The binder covered a patch of strands and loops on a cupredoxin domain-containing protein from Cellvibrio. Exposed hydrophobic side chains lay there among charged residues and backbone groups available for hydrogen bonding.

Target sequence: MKWSLGKYSWFLLFLASNVCAIDACPTFTIAITKNIVDPDILVVPANTKIKLIILNNDQTPEEFESRPLKVKKIIMGKTQVIVFIGPLPAGDYTFTGAYHPRSTGGVVRATSPVEVKK

Starting binder, a 66-residue minibinder: SDEEQYKEIEKKFKEYKKLGFKDSELKSLYDLFTEEDGELEYESFKYVLENPDQAKFLLRKLKEQQ

Structure prediction before any mutation:
């Protein structure tokens, strides 16, 4: 029985493909600065799994909270977190900063590819 | 490892007690970073323990939500 590097290389390529598919999700960023989100409306493709980076530029913690996105995540000051959202049907999905609810908030707007047809 | 993580946390808890943090407050911070399945978000919790001013902020917010 002969061992072969090609046999194990094929198996490793399969595993790398799975990781690359996850890392290949369209990536978007929401930044929090002075308790204000940027952008306040984030447009993403509908029906698509999204990699969302939430960057907290402030010195105090924030909690990104959204019932419609099913996200509740603390971001320590001067750090970032990665969350995955969707696939989302086309529509608007509100979120807030639970520690600064009067100022920190925005919308994730999922748009359908059919709407871009024109 | 998990063993190294717990030793680092225990070391940081002793430092926090010297700063005046109560055992109940340290447990509240720990629980805040524990997921529903009981898994600790270790890297986030380690960052909290390295930043006592942010830890105090979290404790204030927990009291406001009660």
């Amino acid at each position: 029985m002969k061992w072969s590097l090609g046999k194990y290389s094929w198996f490793l390529l399969f595993l790398a493909s799975n990781v690359c598919a996850i890392d290949a999700c369209p990536t978007f960023t929401i930044a929090i600065t002075k308790n204000i989100v940027d952008p306040d409306i984030l447009v993403v493709p509908a029906n698509t799994k999204i990699k969302l980076i939430i960057l907290n530029n402030d010195q105090t913690p924030e909690e990104f909270e959204s019932r419609p996105l099913k996200v509740k995540k603390i971001i320590m000051g001067k750090t970032q977190v990665i969350v995955f959202i969707g696939p989302l049907p086309a529509g608007d999905y509100t979120f807030t900063g639970a520690y600064h609810p009067r100022s920190t908030g925005g919308v994730v707007r999922a748009t359908s590819p059919v709407e871009v047809k024109k | 490892s998990d063993e190294e993580q717990y030793k680092e946390i225990e070391k940081k808890f002793k430092e926090y007690k010297k700063l005046g943090f109560k055992d109940s407050e340290l447990k509240s911070l720990y629980d805040l970073f524990t997921e529903e399945d009981g898994e600790l978000e270790y890297e986030s919790f380690k960052y909290v323990l390295e930043n006592p001013d942010q830890a105090k902020f979290l404790l204030r917010k927990l009291k406001e939500q009660q």

All complexes described here were modeled, and the binding outcomes were predicted from them rather than measured. At the start, the binder's second helix lay against target I74, its third against M76 and T79, and its fourth across the loops bearing P61 and Y99. Each round applied one or more swaps to the incumbent, the best design so far, and compared the two.

## Round 1: F57→I

The swap F57→I was expected to reduce affinity sharply. In the binder's fourth helix, F57 had rested against target T60, P61, Y99 and H100, whereas the variant could not be docked with confidence. A shorter, branched side chain probably could not replace a flat ring spanning these loops.

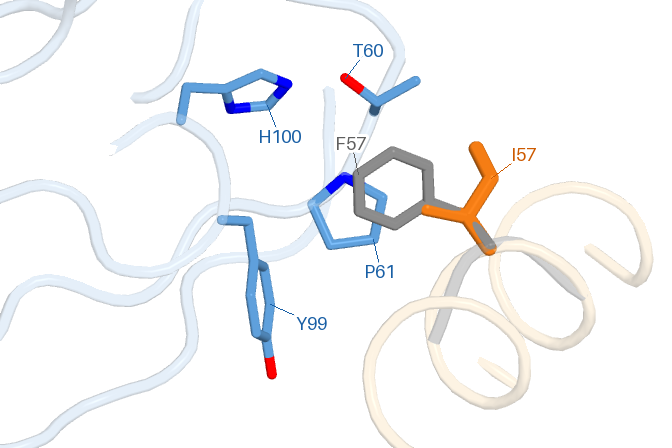
F57→I overlaid on the earlier pose beside target T60, P61, Y99 and H100, with the old side chain gray, the new one orange and target residues blue. Throughout, dashed lines are the polar contacts of just the one model drawn; the text counts only contacts that most of the models share.

## Round 2: Q54→L

A large loss of affinity was predicted for Q54→L, also in the fourth helix. The glutamine had hydrogen-bonded to the backbone of target Q59 and G77 while fitting against P61, M76 and G77. Leucine's side chain cannot form such bonds, which may explain why no reliable pose emerged.

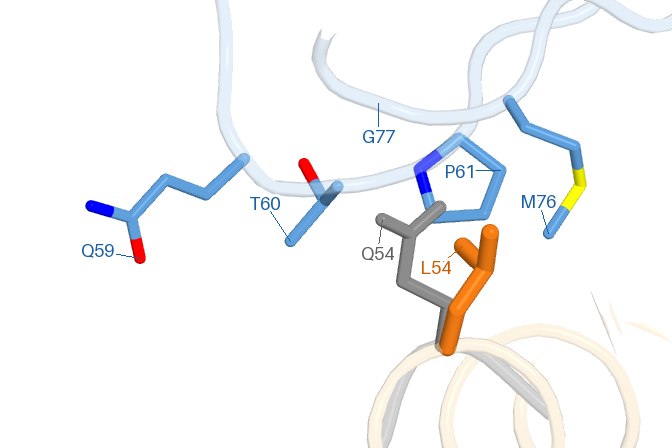
Q54→L overlaid on the earlier pose, near target Q59, T60, P61, M76 and G77.

## Round 3: K61→V

With K61→V, affinity was expected to stay about the same. The lysine, in the fourth helix, had leaned on target Y99 and hydrogen-bonded to its backbone. Valine kept only the nonpolar contact, suggesting that the bond contributed little. The starting design remained the incumbent.

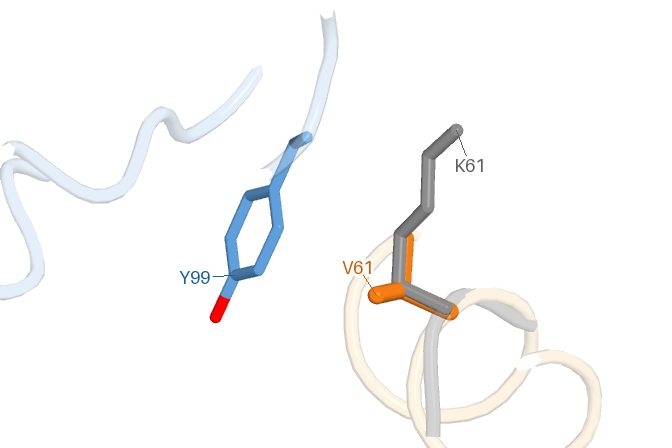
K61→V beside target Y99.

## Round 4: F33→H

F33→H was expected to reduce affinity greatly. From the second helix, the phenylalanine had pressed against target I74, but the histidine variant had no dependable placement. A smaller, polar ring was presumably a poor partner for a purely hydrocarbon side chain.

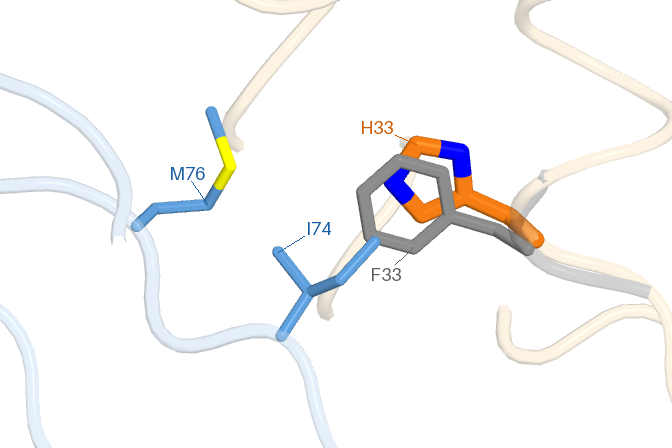
F33→H overlaid on the earlier pose, near target I74 and M76.

## Round 5: L32→F/Y47→Q/K61→G

Together, L32→F/Y47→Q/K61→G brought a steep fall in predicted affinity, and the pose became uncertain. Binder L32 had contacted target I74, Y47 had covered M76 and T79 and hydrogen-bonded to the G77 backbone, and K61 had engaged Y99. Added bulk, a lost ring or a helix loosened by glycine could each have contributed.

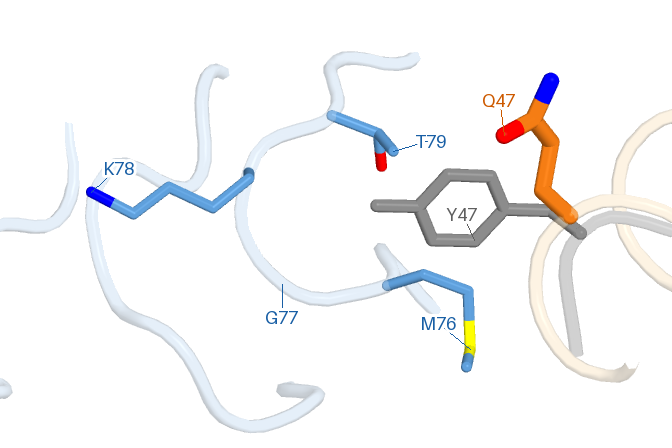
Y47→Q overlaid on the earlier pose, near target M76, G77, K78 and T79.

## Round 6: E41→L

Affinity was expected to drop substantially with E41→L. This binder loop residue had formed a salt bridge with target K73, and the variant yielded no trustworthy complex. Leucine offers the lysine no countercharge, so the result suggested that this ion pair helped position the binder.

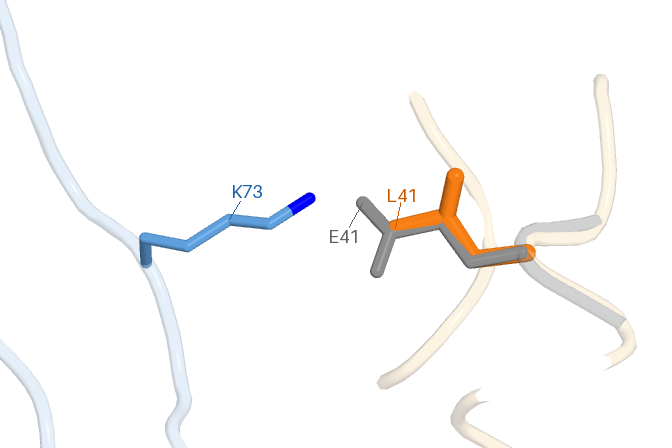
E41→L overlaid on the earlier pose, beside target K73.

## Round 7: L32→F/E41→A/L58→F

The combination L32→F/E41→A/L58→F was expected to reduce affinity severely. Alanine removed the charge that had paired with target K73, while bulkier rings replaced the leucines lying against I74 (binder L32) and against P61, M76 and Y99 (binder L58). No convincing pose was found. Given round 6, the lost charge might have sufficed, leaving the effect of the rings unknown.

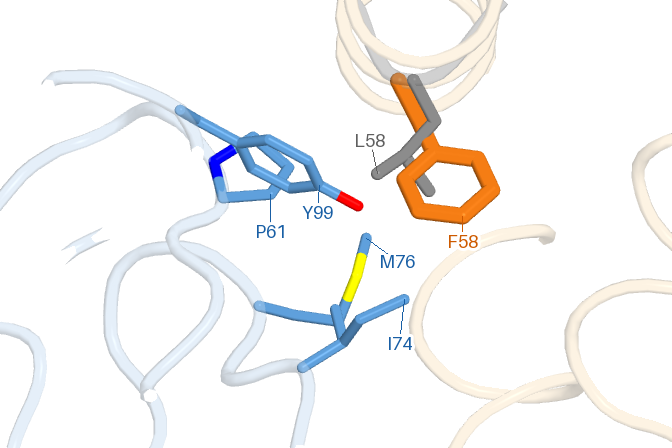
L58→F overlaid on the earlier pose, near target P61, I74, M76 and Y99.

## Round 8: Y16→F/Q54→N/Q65→R

Y16→F/Q54→N/Q65→R was expected to enhance affinity, and the variant became the incumbent. Position 16, in the first helix, had no lasting target contact before or after. The shorter N54 still met target M76 but gave up glutamine's backbone hydrogen bonds, and binder Y47 lost its bond to G77.

In the fourth helix, Q65 had only grazed target Y99, whereas R65 formed a salt bridge with E63, albeit near the like charge of K72. That bridge was a plausible source of the gain, although this round could not separate the swaps.

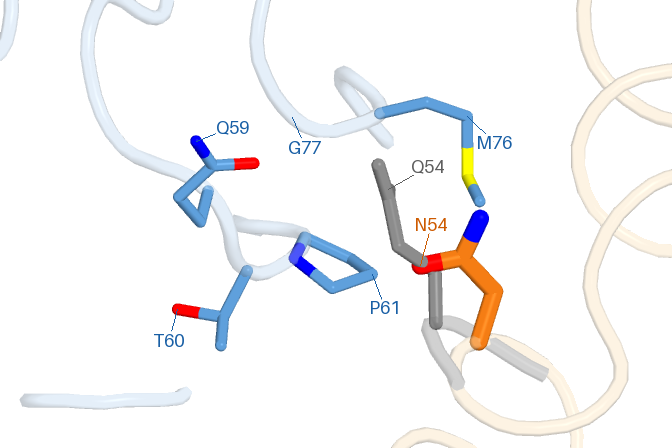
Q54→N near target Q59, T60, P61, M76 and G77.

## Round 9: F57→M

F57→M was expected to reduce affinity relative to the new incumbent. The phenylalanine had lain against target T60, P61 and Y99, but the binder now adopted a different pose, with methionine against I74. A flexible hydrophobic chain apparently could not hold the original arrangement as the ring had.

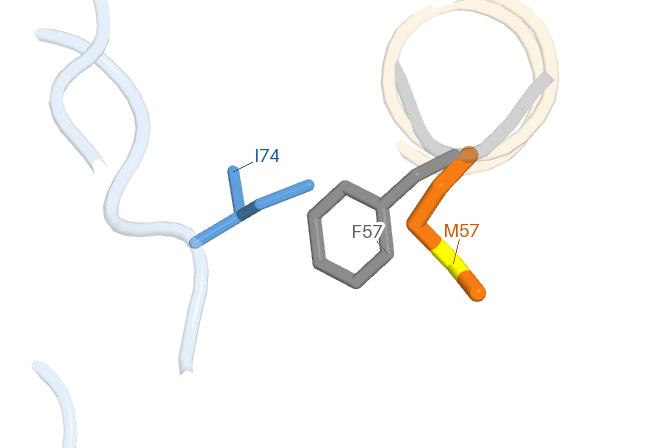
F57→M beside target I74, with the old binder overlaid on the new pose.

## Round 10: N54→I

For N54→I, the prediction was a large reduction in affinity. Asparagine had touched target M76, whereas the isoleucine variant had no well-defined pose. As with leucine in round 2, a nonpolar side chain seemed ill suited to a position near exposed target backbone.

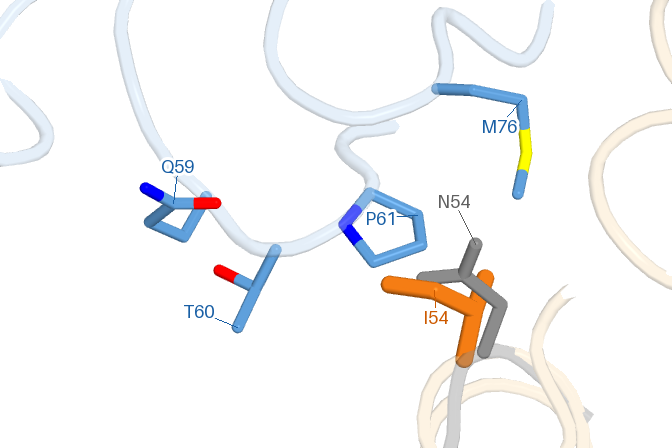
N54→I overlaid on the earlier pose, near target Q59, T60, P61 and M76.

## Round 11: L32→Y/S44→P/K61→V

L32→Y/S44→P/K61→V was expected to reduce affinity drastically, and the complex could not be modeled reliably. Binder L32 had contacted target I74, S44 had brushed I74, M76 and V81, and K61 had engaged Y99. Since valine at 61 had been tolerated earlier, likelier causes were crowding by tyrosine or distortion of the third helix by proline.

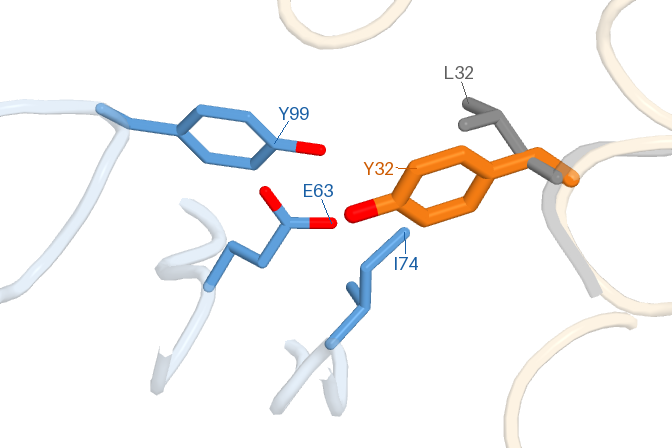
L32→Y overlaid on the earlier pose, near target E63, I74 and Y99.

## Round 12: N54→Q

The reversion N54→Q was expected to enhance affinity and was carried forward. Where asparagine had met only target M76, glutamine again reached P61 and G77 and hydrogen-bonded to the Q59 and G77 backbone. Binder Y47 also regained its bond to G77. One extra methylene apparently brought the amide within reach of its partners, implying that the gain in round 8 had come from Y16→F, Q65→R or both.

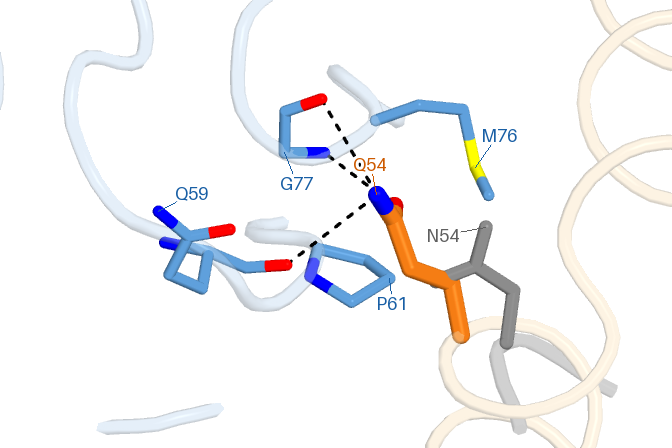
N54→Q near target Q59, P61, M76 and G77.

## Round 13: S44→T

An enhancement of affinity was predicted for S44→T, which joined the incumbent. Serine, in the third helix, had made no persistent target contact in the preceding design, while threonine lightly touched target M76. Its added methyl group may have improved the fit, but so faint a contact did not fully explain the gain.

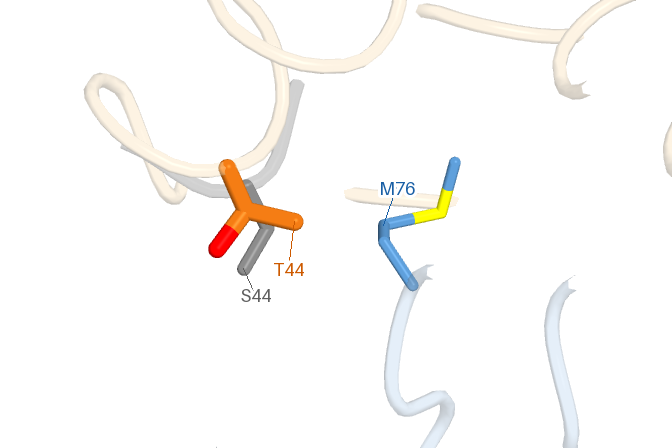
S44→T beside target M76.

## Round 14: Y47→F/F57→S/L58→I

With Y47→F/F57→S/L58→I, expected affinity fell steeply and no credible pose remained. The swaps removed the hydroxyl of Y47, which had bonded to the target G77 backbone, took away the ring lying against T60, P61, Y99 and H100, and reshaped the side chain meeting P61, M76 and Y99. Earlier results made F57→S a likely contributor, without isolating it.

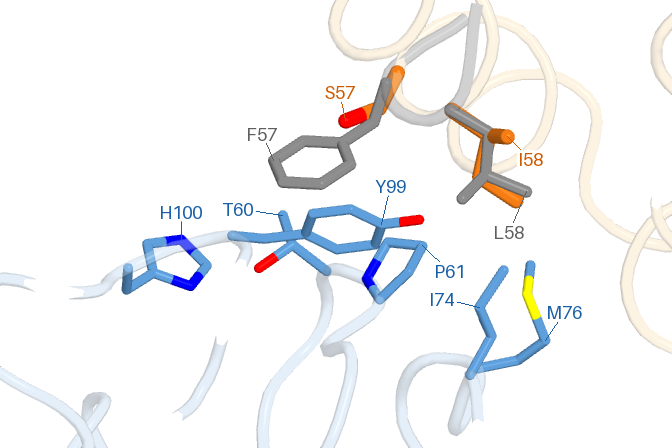
L58→I and F57→S overlaid on the earlier pose, near target T60, P61, I74, M76, Y99 and H100.

## Round 15: F57→P

F57→P was expected to reduce affinity by a wide margin. The ring's contacts with target T60, P61, Y99 and H100 gave way to an unresolved placement. Proline lacks both phenylalanine's reach and a backbone NH, so it may have left a gap and disturbed the fourth helix.

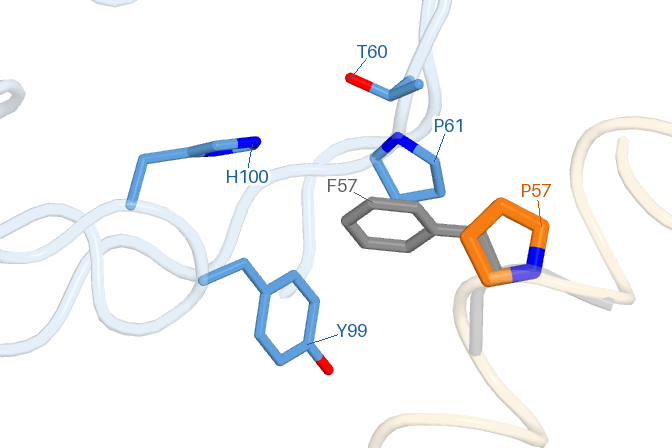
F57→P overlaid on the earlier pose, near target T60, P61, Y99 and H100.

## Round 16: E41→L/V48→M/F57→L

A large reduction in affinity was expected from E41→L/V48→M/F57→L. L41 merely skimmed target K73, which paired instead with binder E35, and M48 contacted target M76 as valine had. L57 kept T60 and P61 but no longer reached Y99 or H100. The substitute salt bridge apparently could not offset the combined changes, whose individual costs remained unknown.

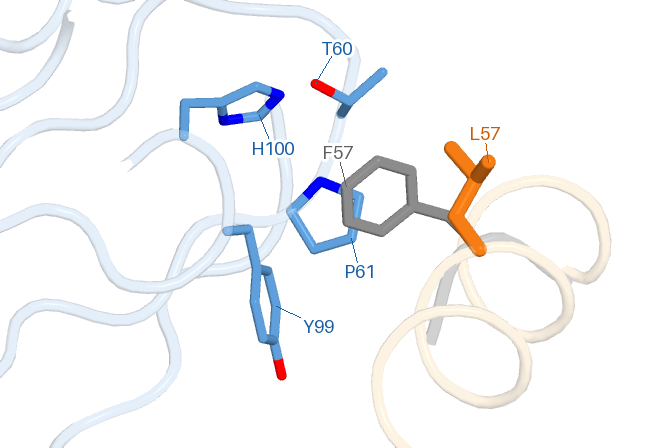
F57→L near target T60, P61, Y99 and H100.

## Round 17: L32→V/Q54→M/K61→V

L32→V/Q54→M/K61→V was expected to reduce affinity heavily, and the binder's position was left in doubt. Valine shortened the side chain facing target I74, methionine removed the amide bonded to the Q59 and G77 backbone, and V61 could not hydrogen-bond to Y99 as lysine had. The result fitted a preference for an amide at 54, though L32→V might also have contributed.

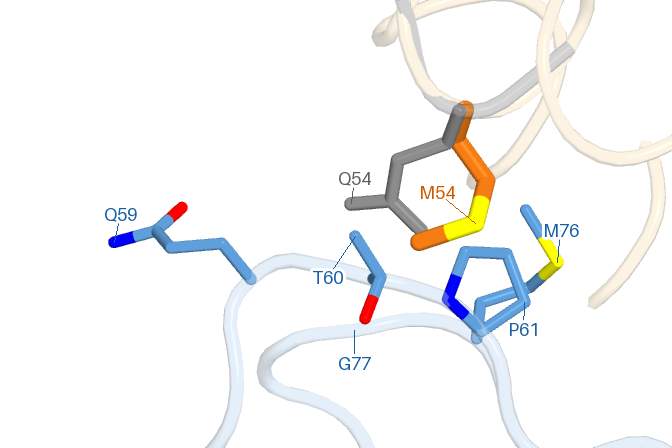
Q54→M overlaid on the earlier pose, near target Q59, T60, P61, M76 and G77.

## What the predictions favored

The best design was the incumbent from round 13, carrying Y16→F/S44→T/Q65→R. Its interface was modeled with confidence, and its expected affinity was far higher than that of the start.

Final sequence: SDEEQYKEIEKKFKEFKKLGFKDSELKSLYDLFTEEDGELEYETFKYVLENPDQAKFLLRKLKERQ

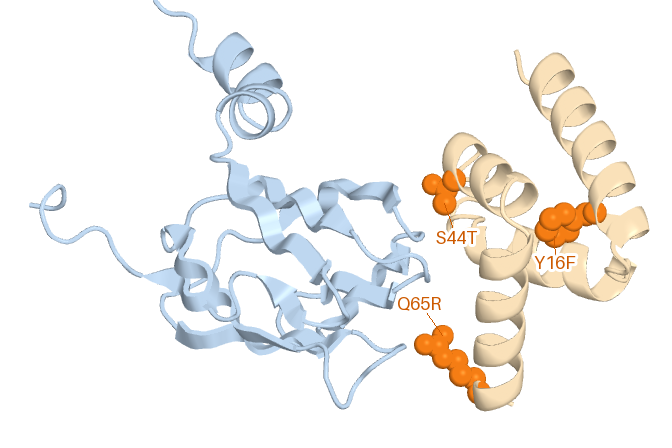
The final complex, with the target pale blue, the binder pale orange and side chains that differ from the start as orange spheres.

The predictions favored phenylalanine at binder position 57, spanning target T60, P61, Y99 and H100, and glutamine at 54, long and polar enough to bond to the Q59 and G77 backbone. They also favored hydrophobic F33 against target I74 and acidic E41 opposite K73. Binder L32, Y47, V48 and L58 completed the nonpolar cover over I74, M76 and their neighbors, but were changed only in combinations, so their individual requirements remained uncertain.

At the margins, the models preferred threonine to serine at 44 and accepted valine at 61. Arginine at 65, facing target E63, was favored only in company with F16. The changes to avoid, on these predictions, were replacing the ring at 57, making 54 shorter or nonpolar, placing a polar ring at 33 and removing the negative charge at 41.